# Heavy- and light-chain edits in an antibody Fv against a TusA family sulfurtransferase

The target was a sulfurtransferase of the TusA family.

Target sequence: MATPEELSQLTPEKKVDARGTPCPGPLLEVKRAITSLSIGGVMELLSADESTNKDVPRWAKKMGHEYLGVVEEAGYWRIFVKRGK

Starting Fv, numbered sequentially along each chain: VH: EVQLVQSGAEVKKPGSSVKVSCKASGGTFSDYAYSWVRQAPGQGLEWMGVILLFFDTTDYAQKFQGRVTITADESTSTAYMELSSLRSEDTAVYYCAREGERGSGNALAYWGQGTLVTVSS VL: NFMLTQPHSVSESPGKTVTISCTRSSGNIGALFVQWYQQRPGSAPTTVIYRNNERPSGVPDRFSGSIDSSSNSASLTISGLKTEDEADYYCQSYDFSVKSAVFGGGTKLTVL

The two are predicted to dock like this:
């Protein structure tokens, strides 16, 4: 996993703001957005639901993507995933 | 095309349980969240809970915690809602609903036809 | 825990504009998405607005949604009213503290 500083230096190919909904909404946004990335491309997901921090890494592993890490903000998280397939 | 087809109307006695089914078509069943929403006669919509099989997650409205169980069977593409210890106030139409795909924010895009459950002595 | 309060009924003439309010009792209306559902008698609800102000495919652009932070409310606006718009309308948002969807009480729209 990358450090918050390393993650903040990334330029995501796509940013998805899902802070307006609880789970499973953020997971569904990630699932949909990942197909629009280039293989090896990085997306950033914003979520206000703490359960997303466990669910996205599990989803990424299951689907053959790479969870890069998370940056905690005030009241929400920035989660980074790299498309593997 | 997405369709949600629910089981038929039921008449129940107080103290019993009811289990309503919701058969889904369109898409991979486990990839979507399915919510249950009820509506008492002449009243508004009341959210009961949600299931998403892919992550084995369920959440229930506090009001129904302990009386509601939401399950699903991927092999039949069917979600279930069971409500126990029925009372007359549970008389309502029970809807299942599936979220939409494109940035829905958990909006309930597809709804079943509803199942009337009548609880009377 | 919060409530979403809607007027019980509204009415307006064909061709005019109506606005249905949805006021959140506590917390910030703009923090979580607001959806709007239309329900005709005897039918299941259908979505007319999601994510505060977006329309599903097939919903005419005379339906619009907005958020007003100062009044802590959401609004559904229907312009060019048609008799087919006569229905019940529900707003819906979320309560993260209990991971639940919350519906407003509903508004009956009459088109005279």

All structures and effects on binding were predicted by computation rather than measured.

## Heavy A33M

Heavy Ala33 in CDR-H1, which only grazed target Pro24, was replaced with methionine. Predicted binding was essentially unchanged, and the starting design remained the baseline. Met33 packed against target Pro24 and Leu28, but heavy Asn106 lost its hydrogen bond to target Thr21, so gains and losses may have cancelled.

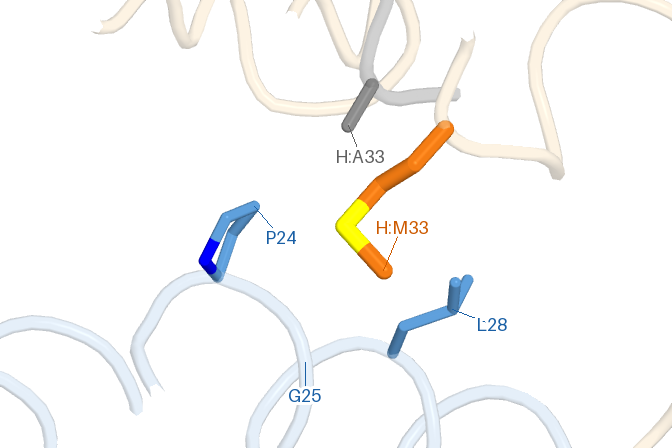
Heavy A33M, with the old side chain in gray, the new one in orange, and target Pro24, Gly25 and Leu28 in blue. These views use one predicted model apiece and draw its polar contacts as dashes; some don't hold up in repeat predictions, and the text doesn't count them.

## Heavy S104K

Heavy Ser104 in CDR-H3 made marginal contact with target Glu29 and Arg32 and was changed to lysine. The edit was predicted to impair binding and was dropped. The mutant could not be placed reliably, although a long, positive side chain may have been unwelcome beside target Arg32.

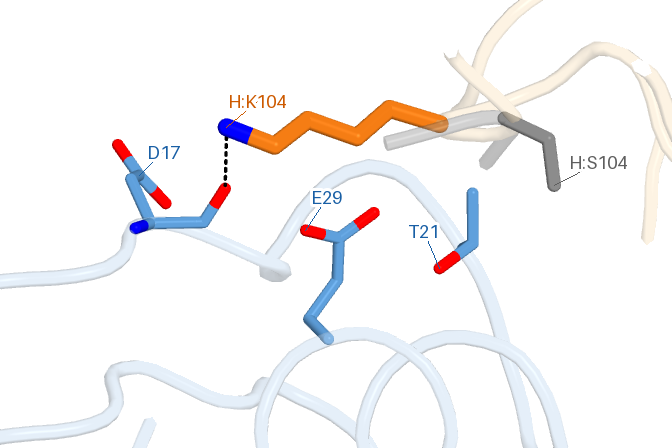
Heavy S104K with target Asp17, Thr21 and Glu29.

## Heavy F54R

Arginine replaced heavy Phe54, a CDR-H2 residue that lay against target Trp59, Lys62 and Met63. The predicted effect was negative, and phenylalanine was retained. No dependable pose emerged. A charged group plausibly suited this largely nonpolar patch less well than an aromatic ring, particularly next to a lysine.

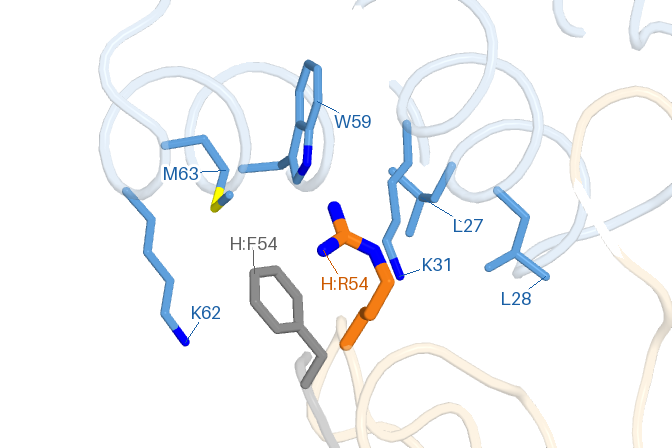
Heavy F54R laid onto the baseline pose, with target Lys31, Trp59, Lys62 and Met63.

## Heavy D31G

Heavy Asp31 in CDR-H1, which packed against target Lys31 and formed a salt bridge with it, was changed to glycine. This was predicted to impair binding severely, and the baseline stood. The mutant's binding geometry was uncertain. Removing the charge pair was a likely cause, perhaps compounded by a more flexible loop.

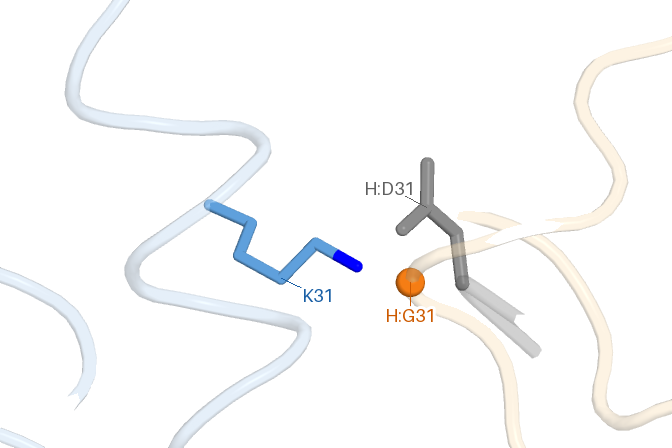
Heavy D31G with target Lys31.

## Heavy F55Y

Heavy Phe55 in CDR-H2 rested on target Leu27 and Trp59 and was exchanged for tyrosine. The predicted effect was strongly negative, so the edit was discarded. The model gave no trustworthy pose. Because tyrosine differs only by a hydroxyl, the result suggested that this hydrophobic site had little tolerance for added bulk or polarity.

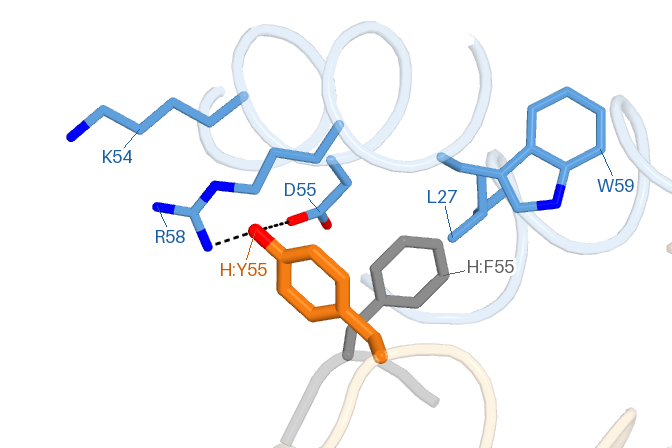
Heavy F55Y with target Leu27, Asp55, Arg58 and Trp59.

## Light Y94N

Light Tyr94 in CDR-L3, which packed against target Pro22, was changed to asparagine. The edit was predicted to impair binding and was not kept. The new contacts could not be assigned with confidence. Aromatic rings pack well against proline, and a short polar amide probably could not supply that surface.

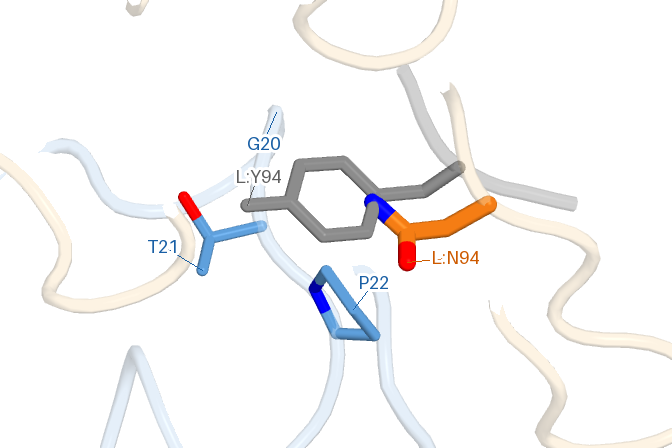
Light Y94N with target Gly20, Thr21 and Pro22.

## Light K99S

Serine replaced light Lys99, the CDR-L3 residue that formed a salt bridge with target Asp49. The effect on predicted binding was negative, and lysine stayed. Although the mutant's pose was unresolved, the missing positive charge may have mattered in this baseline.

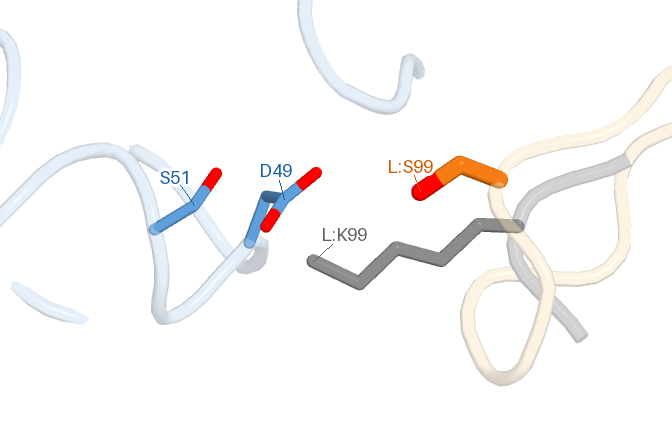
Light K99S with target Asp49 and Ser51.

## Light Y94V

Light Tyr94, with its ring against target Pro22, was next changed to valine. This edit was predicted to impair binding and was set aside. No reliable structure was obtained. With both a polar and a nonpolar smaller residue disfavored, the broad ring of tyrosine seemed to be the useful feature.

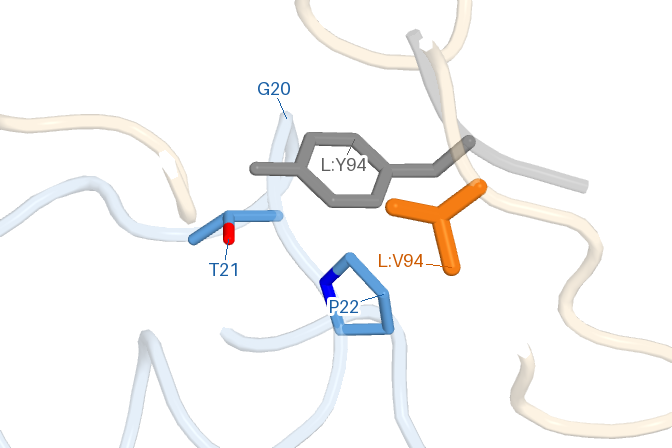
Light Y94V with target Gly20, Thr21 and Pro22.

## Light A101W

Light Ala101 in CDR-L3 had no consistent contact with the target and was replaced with tryptophan. The edit was predicted to improve binding, and this mutant became the baseline. Trp101 packed against target Pro22 alongside light Tyr94 and Phe96, probably enclosing the proline more fully with aromatic surface.

Elsewhere, heavy Val50 met target Pro24, light Leu32 met target Thr21, and heavy Asp56 formed a salt bridge with target Lys62. Light Phe96 lost contact with target Ala48, and the bridge from light Lys99 to target Asp49 disappeared, suggesting that it was dispensable in this arrangement.

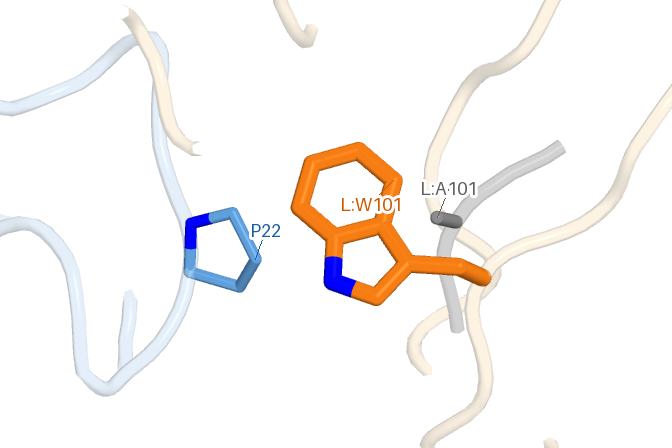
Light A101W with target Pro22.

## Heavy T57R

Heavy Thr57 in CDR-H2, which only brushed target Leu27 and Asp55, was changed to arginine. The predicted effect was positive, and the edit joined light A101W in the baseline. Arg57 packed against target Cys23, hydrogen-bonded to target Ser51 and formed a salt bridge with target Asp55. Its length apparently carried a positive charge to polar partners that threonine could scarcely reach.

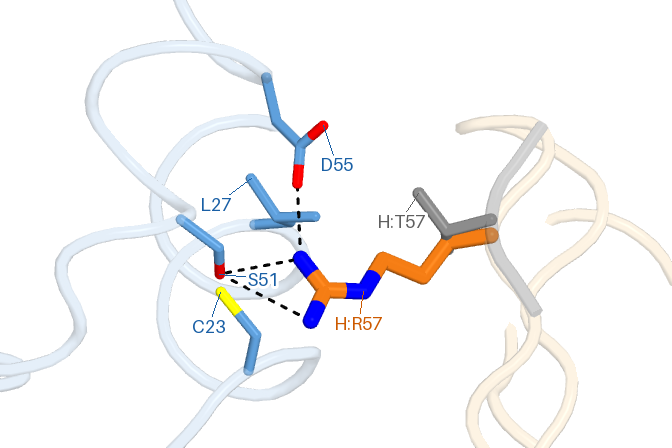
Heavy T57R with target Cys23, Leu27, Ser51 and Asp55.

## Light L32T

Light Leu32 in CDR-L1 lay against target Gly20 and Thr21 and was changed to threonine. Leucine was retained because the edit was predicted to impair binding. Thr32 kept only the contact with target Gly20, so the shorter, more polar side chain probably covered this loop less well.

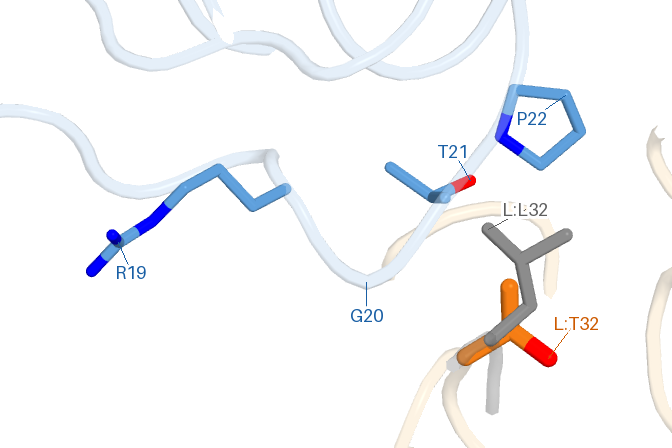
Light L32T with target Arg19, Gly20, Thr21 and Pro22.

## Heavy L52G

Glycine replaced heavy Leu52 in CDR-H2, which in this baseline packed against target Pro24 and Leu28. The predicted effect was negative, and the edit was dropped. Gly52 made no persistent contact. Heavy Phe54 and Phe55 found new partners but lost others, including target Met63 and Trp59, respectively. Leucine therefore appeared both to fill hydrophobic space and to position the neighboring rings.

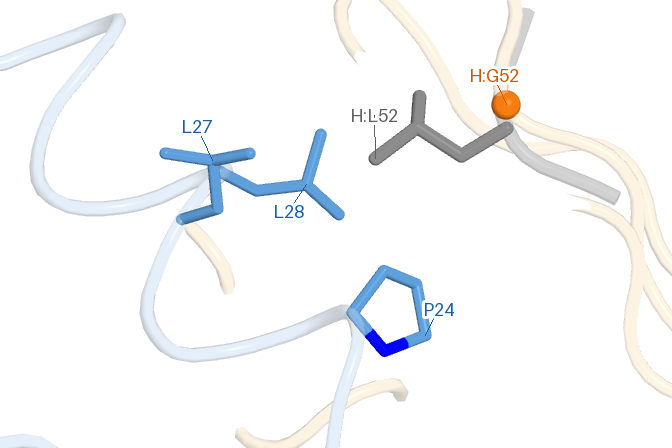
Heavy L52G with target Pro24, Leu27 and Leu28.

## Heavy F55W

Heavy Phe55, by now in contact with target Leu27, Lys31 and Trp59, was changed to tryptophan. The edit was predicted to impair binding and was not adopted. Trp55 kept target Leu27, touched target Asp55 and made a backbone hydrogen bond to target Arg58, but no longer packed against target Lys31 or Trp59. Heavy Val50 and Leu52 also lost packing. Together with the tyrosine mutant, this suggested a site closely fitted to phenylalanine.

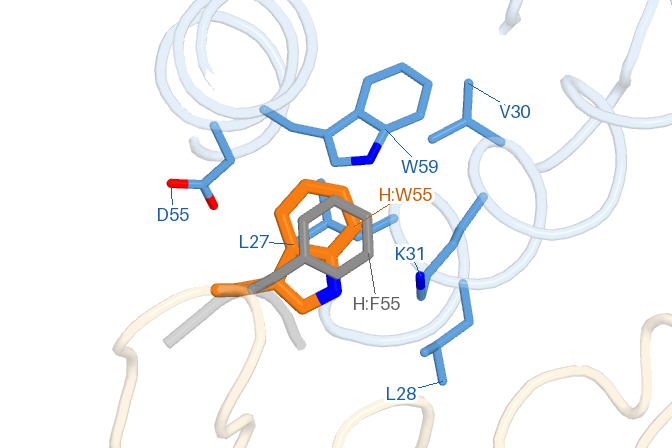
Heavy F55W with target Leu27, Lys31, Asp55 and Trp59.

## Heavy R102Q

Heavy Arg102 in CDR-H3, which leaned on target Arg32 and sat near the like charge of target Lys14, was changed to glutamine. The predicted effect was neutral, leaving the baseline as it was. Gln102 still packed against target Arg32 and removed the charge repulsion, which had presumably cost little.

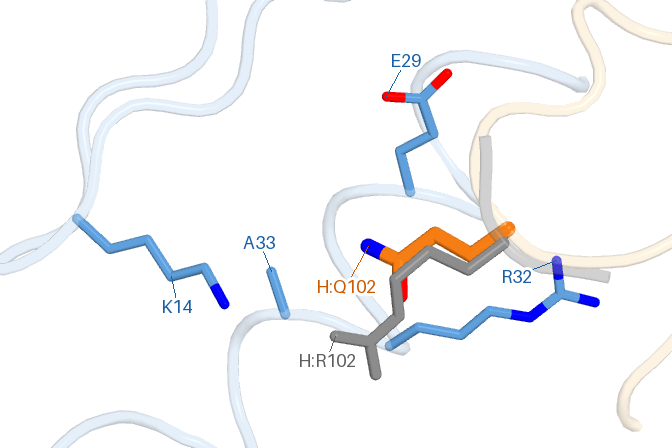
Heavy R102Q with target Lys14, Glu29 and Arg32.

## Heavy E101Y

Heavy Glu101 in CDR-H3 made only glancing contact with target Arg32 and was replaced with tyrosine. The edit was predicted to improve binding and was carried into the baseline. Tyr101 had no stable target contact, so direct interactions did not explain the gain. Heavy Ser104 acquired a backbone hydrogen bond to target Thr21, possibly reflecting a more favorable loop shape.

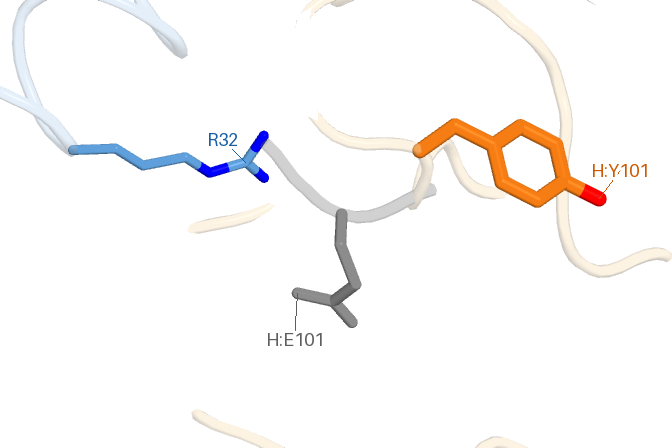
Heavy E101Y with target Arg32.

## Heavy N106M

Methionine replaced heavy Asn106 in CDR-H3, which hydrogen-bonded to target Thr21 and the backbone of target Pro22. Little change in binding was predicted, and asparagine stayed. Met106 packed against target Pro24 and Gly25 instead, while backbone hydrogen bonds from heavy Phe54 to target Lys62 and from heavy Ser104 to target Thr21 were lost. The added packing may have roughly offset the missing polar contacts.

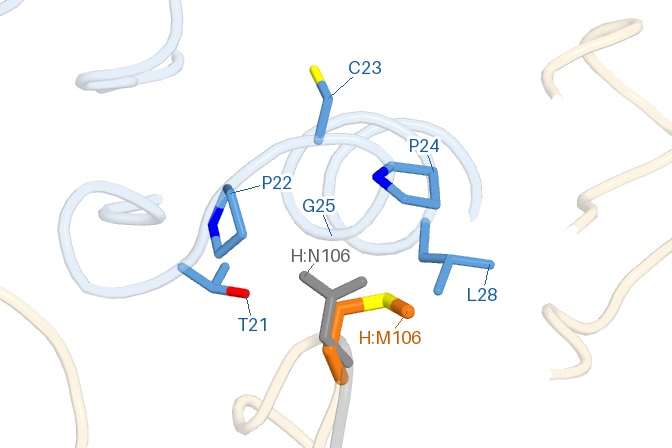
Heavy N106M with target Thr21, Pro22, Pro24 and Gly25.

## Heavy D59P

Heavy Asp59 in CDR-H2, at the edge of contact with target Cys23, was changed to proline. The predicted effect was negative, and the baseline was kept. Pro59 remained just as peripheral, but heavy Val50, Leu52 and Phe54 lost packing against target Pro24, Leu28 and Met63, respectively, as heavy Phe55 and Arg57 gained it around target Asp55. Proline's constrained backbone may have displaced the loop.

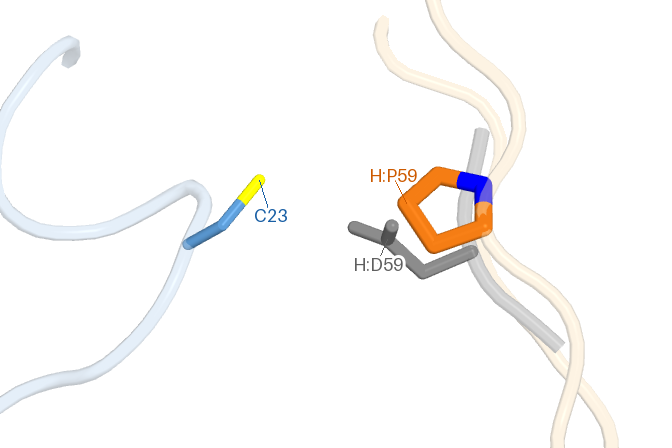
Heavy D59P with target Cys23.

## Light A101W + heavy T57R + heavy E101Y

The highest-ranked design carried light A101W + heavy T57R + heavy E101Y. Together, these edits were predicted to improve binding greatly over the starting Fv, and the interface was modelled with confidence.

Final Fv: VH: EVQLVQSGAEVKKPGSSVKVSCKASGGTFSDYAYSWVRQAPGQGLEWMGVILLFFDRTDYAQKFQGRVTITADESTSTAYMELSSLRSEDTAVYYCAREGYRGSGNALAYWGQGTLVTVSS VL: NFMLTQPHSVSESPGKTVTISCTRSSGNIGALFVQWYQQRPGSAPTTVIYRNNERPSGVPDRFSGSIDSSSNSASLTISGLKTEDEADYYCQSYDFSVKSWVFGGGTKLTVL

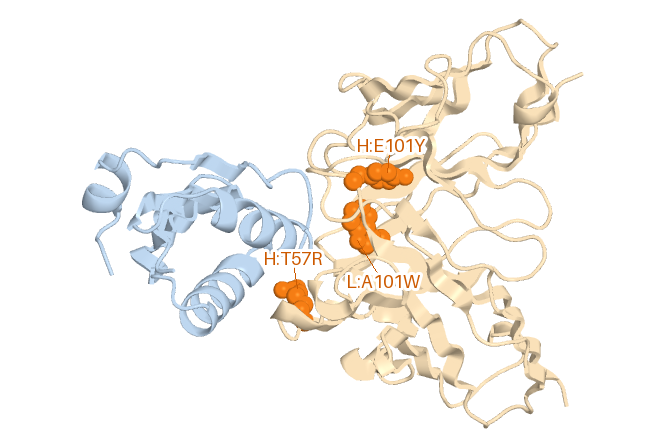
The whole final complex, with the target in pale blue, the Fv in pale orange and the side chains that differ from the start as orange spheres.

The predictions favored aromatic side chains around target Pro22, supplied by light Tyr94, Phe96 and Trp101. Light Leu32 and Phe33 covered the adjoining target Gly20–Thr21 segment, with hydrogen bonds from the light Phe33 backbone and from heavy Ser104 and Asn106. Target Pro24 and the helical surface of Leu27, Leu28, Trp59 and Met63 called for well-fitted hydrophobic residues: leucine at heavy 52 and phenylalanine at heavy 54 and 55. Complementary charges were favored beside this patch, with heavy Asp31 facing target Lys31 and heavy Arg57 reaching target Asp55. Tyrosine was preferred to glutamate at heavy 101, perhaps indirectly, while heavy 33, 102 and 106 each tolerated the one alternative tested.

The changes most strongly disfavored in the predictions were glycine in place of heavy Asp31 and tyrosine in place of heavy Phe55. The predictions also argued against smaller side chains at heavy 52, light 32 and light 94, positive residues at heavy 54 and 104, tryptophan at heavy 55, proline at heavy 59 and, at least in the starting Fv, serine at light 99.